The target is a DUF1811 family protein from Bacillaceae.

Target sequence: MAHPYKTYSHQQLQEEVEILKEKLKQAQLEDRTNHILVYTRKIELVQSFMLNPDDFQPGDIFEIIQEPDYLFEIIEISGVTAWGYKIYKGDGKKDHEQRGKLLAQLRQTTECI

Starting minibinder: MSRLEEALRLAREYAEDKGRDDKGGVKIVYALIDKYAAESSGEERERLLELQFEVDDMFEKANEQ

Folding the sequences together gives this model.
Amino acid sequence: MAHPYKTYSHQQLQEEVEILKEKLKQAQLEDRTNHILVYTRKIELVQSFMLNPDDFQPGDIFEIIQEPDYLFEIIEISGVTAWGYKIYKGDGKKDHEQRGKLLAQLRQTTECI
Amino acid sequence: MSRLEEALRLAREYAEDKGRDDKGGVKIVYALIDKYAAESSGEERERLLELQFEVDDMFEKANEQ
């Protein structure tokens, strides 16, 4: 019912990703916008359970894969969700509202300073 | 009405109103849940994030017709 992925092995998680990717491909072929959004989010969730949480620490700054104009400063990790603040790359301005991002939505920054 | 109950009510309305919604109505529901979760903490925040799976199921079933 909920997301049981917490108890999945890495192999089970990978198999789930492949199943979801096929469902996403079919939704794209049929242009079913709601299904595209649902399967995209489910894939990100499953992939987050495959990541090493030690790679994500409070204080770290990441890029957001689907929002390349923003950085993300992590304040807290809860399960596979990083809570923190978006930072606009253009002016370095930190957003006032805290946001939750799945770990799989974040990418190591390649930028220096 | 709690924010969890409100989000669930809106998700049902969007899912039931459009059996096959090509405009991405689930995106509106996701945005509302994200907003409420950002304004919450602790157990309420976790329950709101778990609600996203229930929303996924509602839209998936509603769009199978």

Every structure and binding outcome here comes from computation, not measurement.

## Variant 1

Q: Binder Asp21 grazes target Thr33 and Asn34, and binder Asp22 makes a backbone hydrogen bond to Thr33. Should I worry about D21E/D22S?

A: No, predicted binding is about the same, so the starting design remains the baseline, the design to beat. Glu21 finds no steady contact, while Ser22's backbone bonds to target Asn34, perhaps replacing the old link.

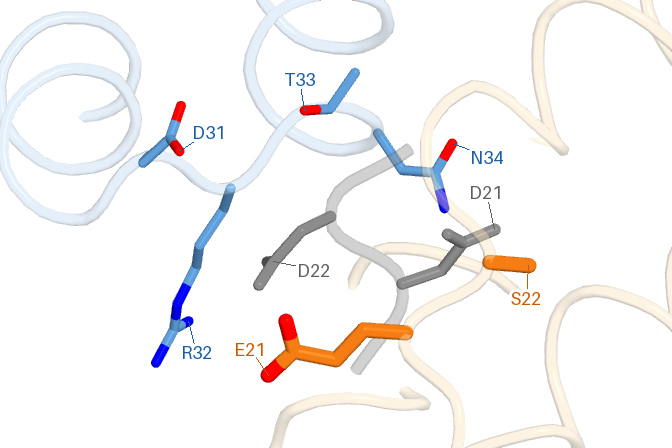
D21E/D22S near target Asp31 to Asn34, with old side chains gray, new ones orange and target residues blue. Each close-up shows one of several predicted models, with close polar atoms joined by dashes; the text follows the consensus of the predictions, so the two can differ.

## Variant 2

Q: How would D22A change the interaction, given Asp22's backbone bond to target Thr33?

A: Hardly at all, by prediction, and the baseline stays. Ala22 only brushes target Asn34, suggesting that the bond is dispensable.

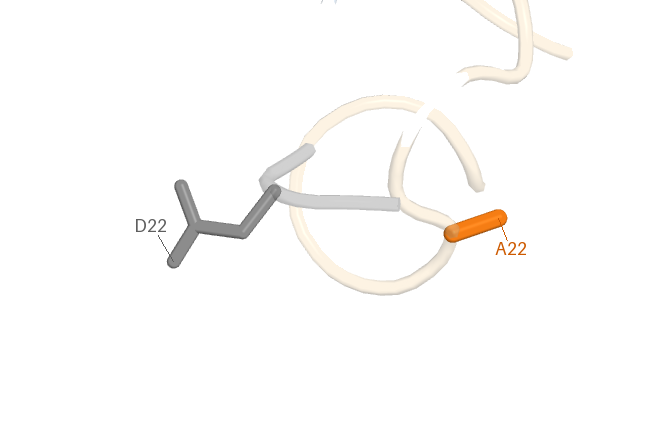
D22A, with the old binder laid onto the new pose and no target residue near enough to draw.

## Variant 3

Q: Binder Ala38 rests on target Trp83, while binder Asp57 has no steady partner. Does A38D/D57R weaken or strengthen the grip?

A: It is predicted to weaken it greatly and is dropped. No reliable pose emerges. Burying a charge against tryptophan may be costly, but D57R could also be responsible.

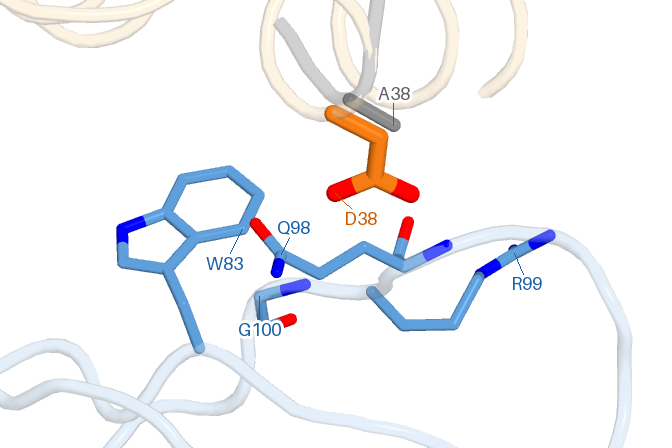
A38D laid onto the baseline pose, beside target Trp83, Gln98, Arg99 and Gly100.

## Variant 4

Q: Binder Lys27 and Glu50 graze target Leu37 and His3, respectively. Is binding worse or better with K27R/E50S?

A: Neither, in the prediction, so the baseline stands. Arg27 settles against Leu37 and Ser50 makes no lasting contact. Both positions seem peripheral.

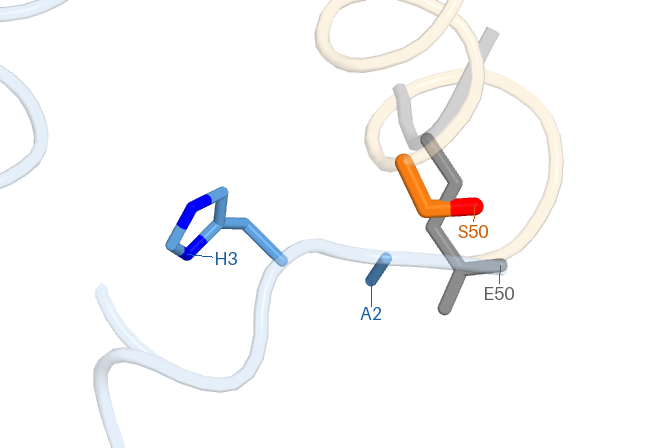
E50S beside target Ala2 and His3.

## Variant 5

Q: Binder Glu46 just reaches target Ser78. Is E46N cause for concern?

A: No, it seems to leave modelled binding alone and is not kept. Asn46 hydrogen-bonds to Ser78, but such a bond may gain little over bonding to water.

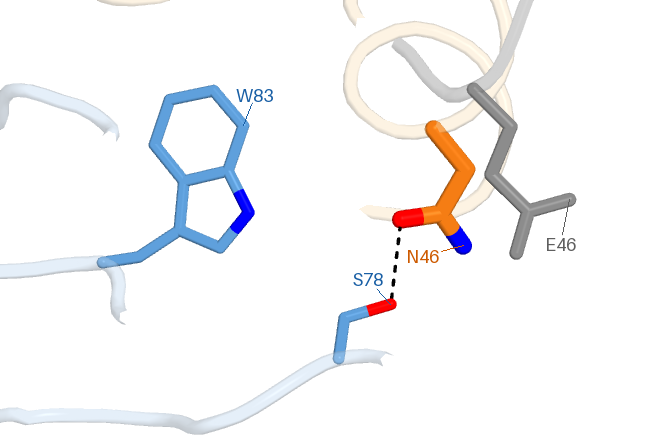
E46N beside target Ser78 and Trp83.

## Variant 6

Q: Binder Val26 nestles against target Asn34, Leu37 and Val38, its backbone bonding to Asn34. Binder Arg45 lies on target Trp83 and hydrogen-bonds to Gln98. How would V26K/R45L change the interaction?

A: It is predicted to weaken it severely, leaving no dependable pose, and is dropped. Lysine brings charge to a largely nonpolar patch, and leucine cannot make arginine's hydrogen bond. Either could explain the loss.

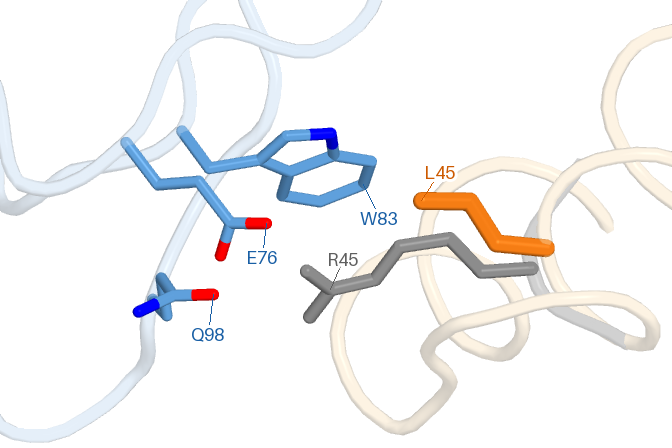
R45L laid onto the baseline pose, beside target Glu76, Trp83 and Gln98.

## Variant 7

Q: Binder Arg20 has no steady contact. Binder Glu60 leans on and hydrogen-bonds to target Tyr39 and forms a salt bridge with Lys42. Does R20F/E60R loosen or tighten the grip?

A: It loosens the predicted grip drastically and is discarded. The pose is uncertain, but Arg60 would plausibly repel Lys42. R20F may also contribute.

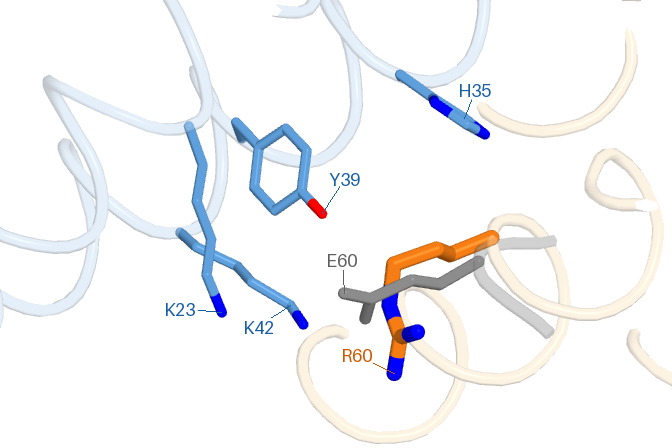
E60R beside target Lys23, His35, Tyr39 and Lys42.

## Variant 8

Q: R20W/R45V replaces the binder's unengaged Arg20 and its Arg45, which meets target Trp83 and Gln98. Is binding worse or better?

A: Far worse, by prediction, with no trustworthy pose, so the baseline holds. Valine lacks arginine's reach and hydrogen bonding, a likely cause, although neither Arg45 mutation is tested alone.

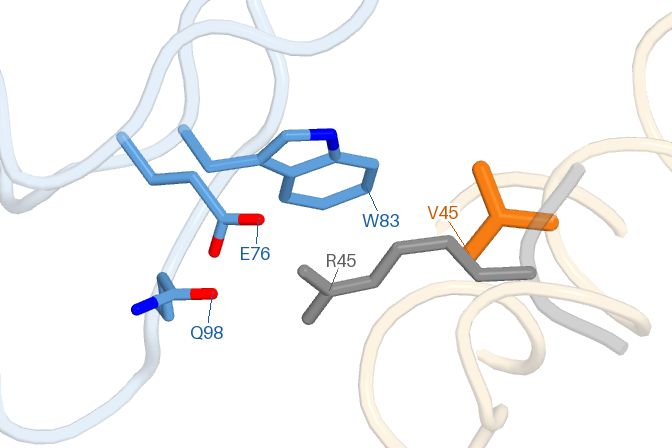
R45V laid onto the baseline pose, beside target Glu76, Trp83 and Gln98.

## Variant 9

Q: Binder Asp21 skims target Thr33 and Asn34, and binder Ala38 sits against target Trp83. Should I worry about D21E/A38L?

A: Yes, binding is predicted to worsen, and the pair is dropped. No pose is convincing. Since variant 1 tolerates D21E, suspicion falls on leucine's bulk beside Trp83.

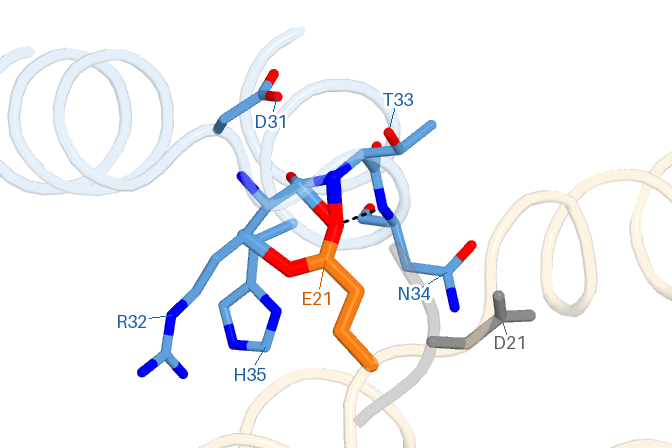
D21E beside target Asp31 to His35.

## Variant 10

Q: Binder Leu4 makes no steady contact, and binder Asp34, in the second helix, forms a salt bridge with target Arg41. How would L4E/D34N change the interaction?

A: It is expected to strengthen it, and this becomes the baseline. The binder's new Asn34 trades the salt bridge for a hydrogen bond to the backbone of target Gly100, and binder Ala38 gains contact with target Gln98. Unlike aspartate, asparagine can donate a hydrogen bond. Glu4 stays unengaged, making D34N the likelier cause, though it is not isolated.

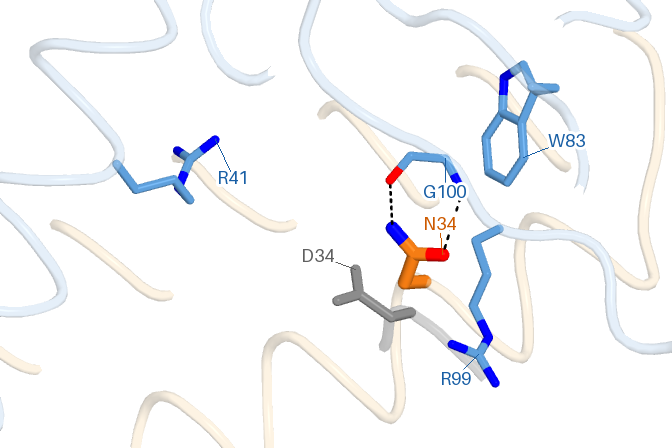
D34N beside target Arg41, Trp83, Arg99 and Gly100.

## Variant 11

Q: Binder Phe53, in the third helix, presses against target His3 and Leu45. Does F53R weaken or strengthen the grip?

A: Neither; the computed grip is essentially unchanged, and Phe53 stays. Arg53 keeps the His3 contact and hydrogen-bonds to the backbone of target Met1 and Ala2, perhaps offsetting the lost Leu45 packing.

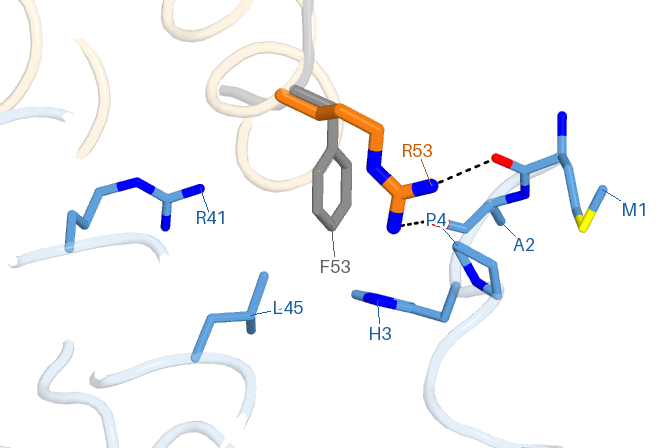
F53R beside target Met1 to Pro4, Arg41 and Leu45.

## Variant 12

Q: Binder Glu60 engages target Tyr39 and Lys42. Is binding worse or better with E60G?

A: It is predicted to be far worse, so Glu60 stays. Gly60 scarcely reaches Tyr39, and the hydrogen bond and salt bridge vanish. This side chain probably anchors the interface, and glycine may also loosen the helix.

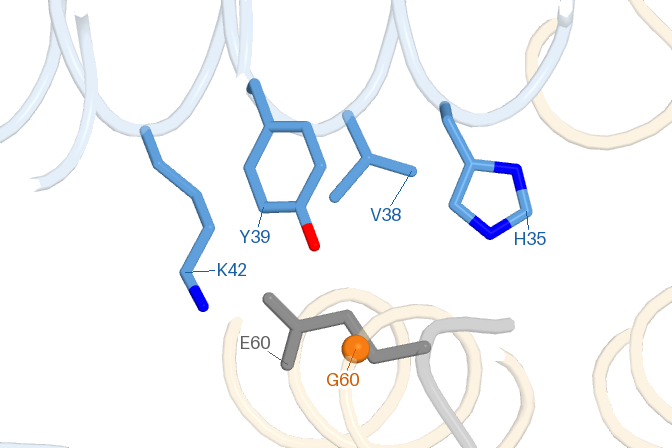
E60G beside target His35, Val38, Tyr39 and Lys42.

## Variant 13

Q: Binder Lys23 brushes target Thr33, and binder Ala38 fits against target Trp83 and Gln98. Is K23R/A38G cause for concern?

A: No, predicted binding holds about level, and the baseline is unchanged. Arg23 still brushes Thr33, while Gly38 touches both partners only lightly. Position 38 apparently tolerates shrinking.

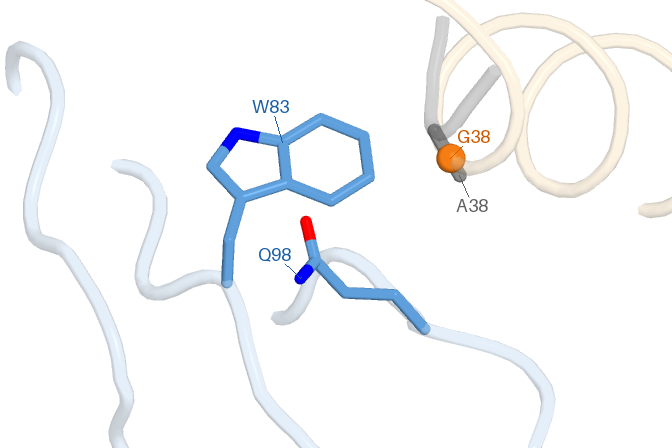
A38G beside target Trp83 and Gln98.

## Variant 14

Q: Binder Gln52, in the third helix, lies against target Arg41 and hydrogen-bonds to it. How would Q52I change the interaction?

A: It strengthens the modelled interaction and joins the baseline. Ile52 keeps the packing without the bond, and may suit the nonpolar stretch of arginine's side chain. Elsewhere, binder Asp22 regains its backbone bond to target Thr33, while binder Glu60 loses its hydrogen bond to target Tyr39.

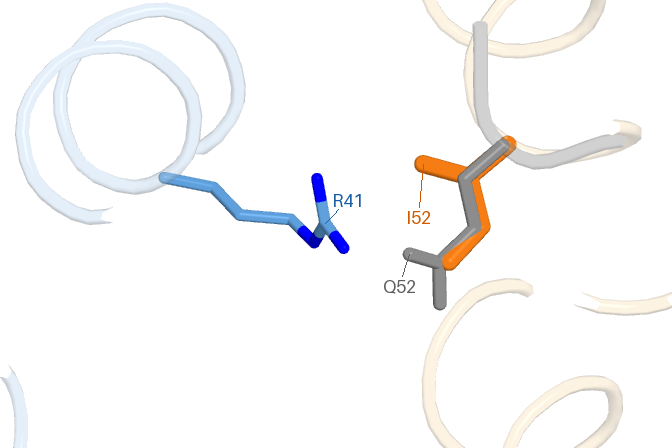
Q52I beside target Arg41.

## Variant 15

Q: Binder Ala38 meets target Trp83 and Gln98, and binder Ile52 meets target Arg41. Does A38L/I52M loosen or tighten the grip?

A: It loosens the predicted grip sharply and is dropped. Both positions keep their partners, but binder Asp22, Asn34 and Arg45 lose hydrogen bonds to target Thr33, Gly100 and Gln98, respectively. Leucine may wedge the surfaces apart, consistent with variant 9, though I52M could share the blame.

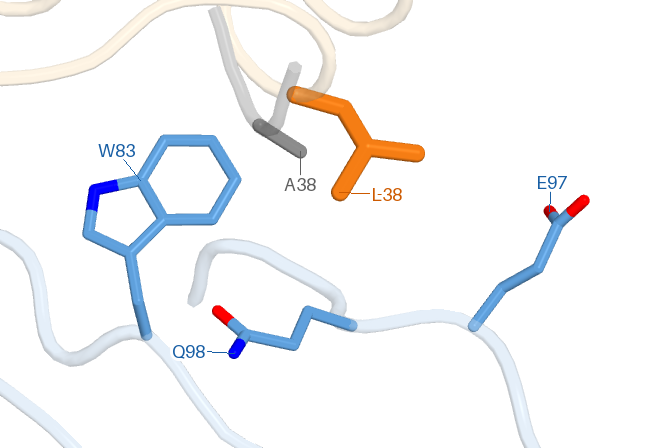
A38L beside target Trp83, Glu97 and Gln98.

## Variant 16

Q: The backbone of binder Asp22 bonds to target Thr33. Is binding worse or better with D22E?

A: Neither, by prediction, so Asp22 stays. Glu22 merely grazes Thr33, while neighbouring Asp21 contacts target Arg32 and bonds to the backbone of target Thr33 and Asn34. The loop seems to swap comparable contacts.

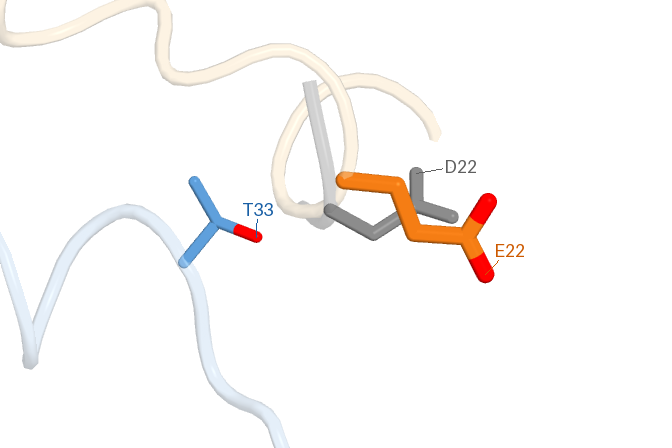
D22E beside target Thr33.

## Variant 17

Q: Binder Arg20 now skims target Asn34, to which binder Asp21 makes a backbone bond. Should I worry about R20M/D21E?

A: No, the pair is predicted to enhance binding and enters the baseline. Met20 still only skims the target. Glu21 lies against target Arg32 and Asn34, hydrogen-bonding to the Thr33 and Asn34 backbone and the Asn34 side chain. Its extra reach may help, but variants 1 and 9 carry D21E without benefit, so Met20 or the newer baseline may matter too.

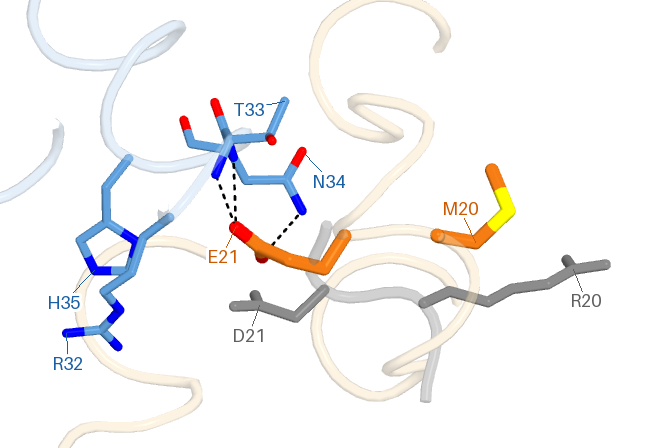
R20M/D21E beside target Arg32 to His35.

## Variant 18

Q: Glu64, in the binder's tail, has no steady target contact. How would E64L change the interaction?

A: It strengthens the predicted interaction and is kept. Leu64 only grazes target Arg32, and binder Phe59 gains a backbone bond to target His35. These small changes do not clearly explain the gain.

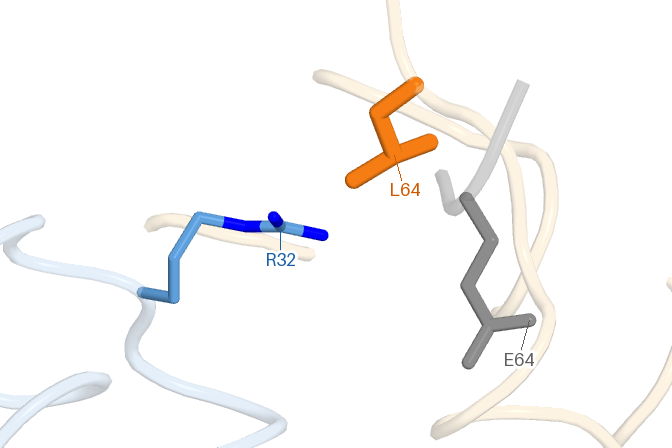
E64L beside target Arg32, with the old binder laid onto the new pose.

## What the target wants

Variant 18 is the best design, carrying L4E/R20M/D21E/D34N/Q52I/E64L. It is predicted to bind far better than the start, with a confidently modelled interface.

Final sequence: MSREEEALRLAREYAEDKGMEDKGGVKIVYALINKYAAESSGEERERLLELIFEVDDMFEKANLQ

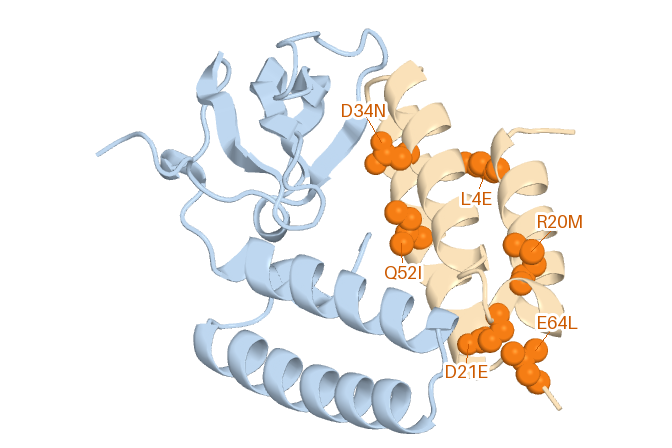
The final complex, with the target pale blue, the binder pale orange and side chains that differ from the start as orange spheres.

The predictions favor glutamate at binder position 60, facing target Tyr39 and Lys42, isoleucine at 52 against target Arg41, and leucine at 64. Single mutations support each. Paired mutations suggest a small residue at 38 and arginine at 45 beside target Trp83 and Gln98, asparagine at 34 for the backbone of target Gly100, and glutamate at 21 for target Arg32 to Asn34.

Binder Val26 covers target Leu37 and Val38 and probably needs to stay nonpolar. Binder Tyr30, Ala37, Leu49, Asp56 and Phe59 also supply packing but are never varied, while positions 22, 23, 27, 46, 50 and 53 tolerate the mutations tried.

The predictions argue against glycine at binder position 60 and, less certainly, against positive charge at 26 or 60, bulk or negative charge at 38, and shorter nonpolar side chains at 45.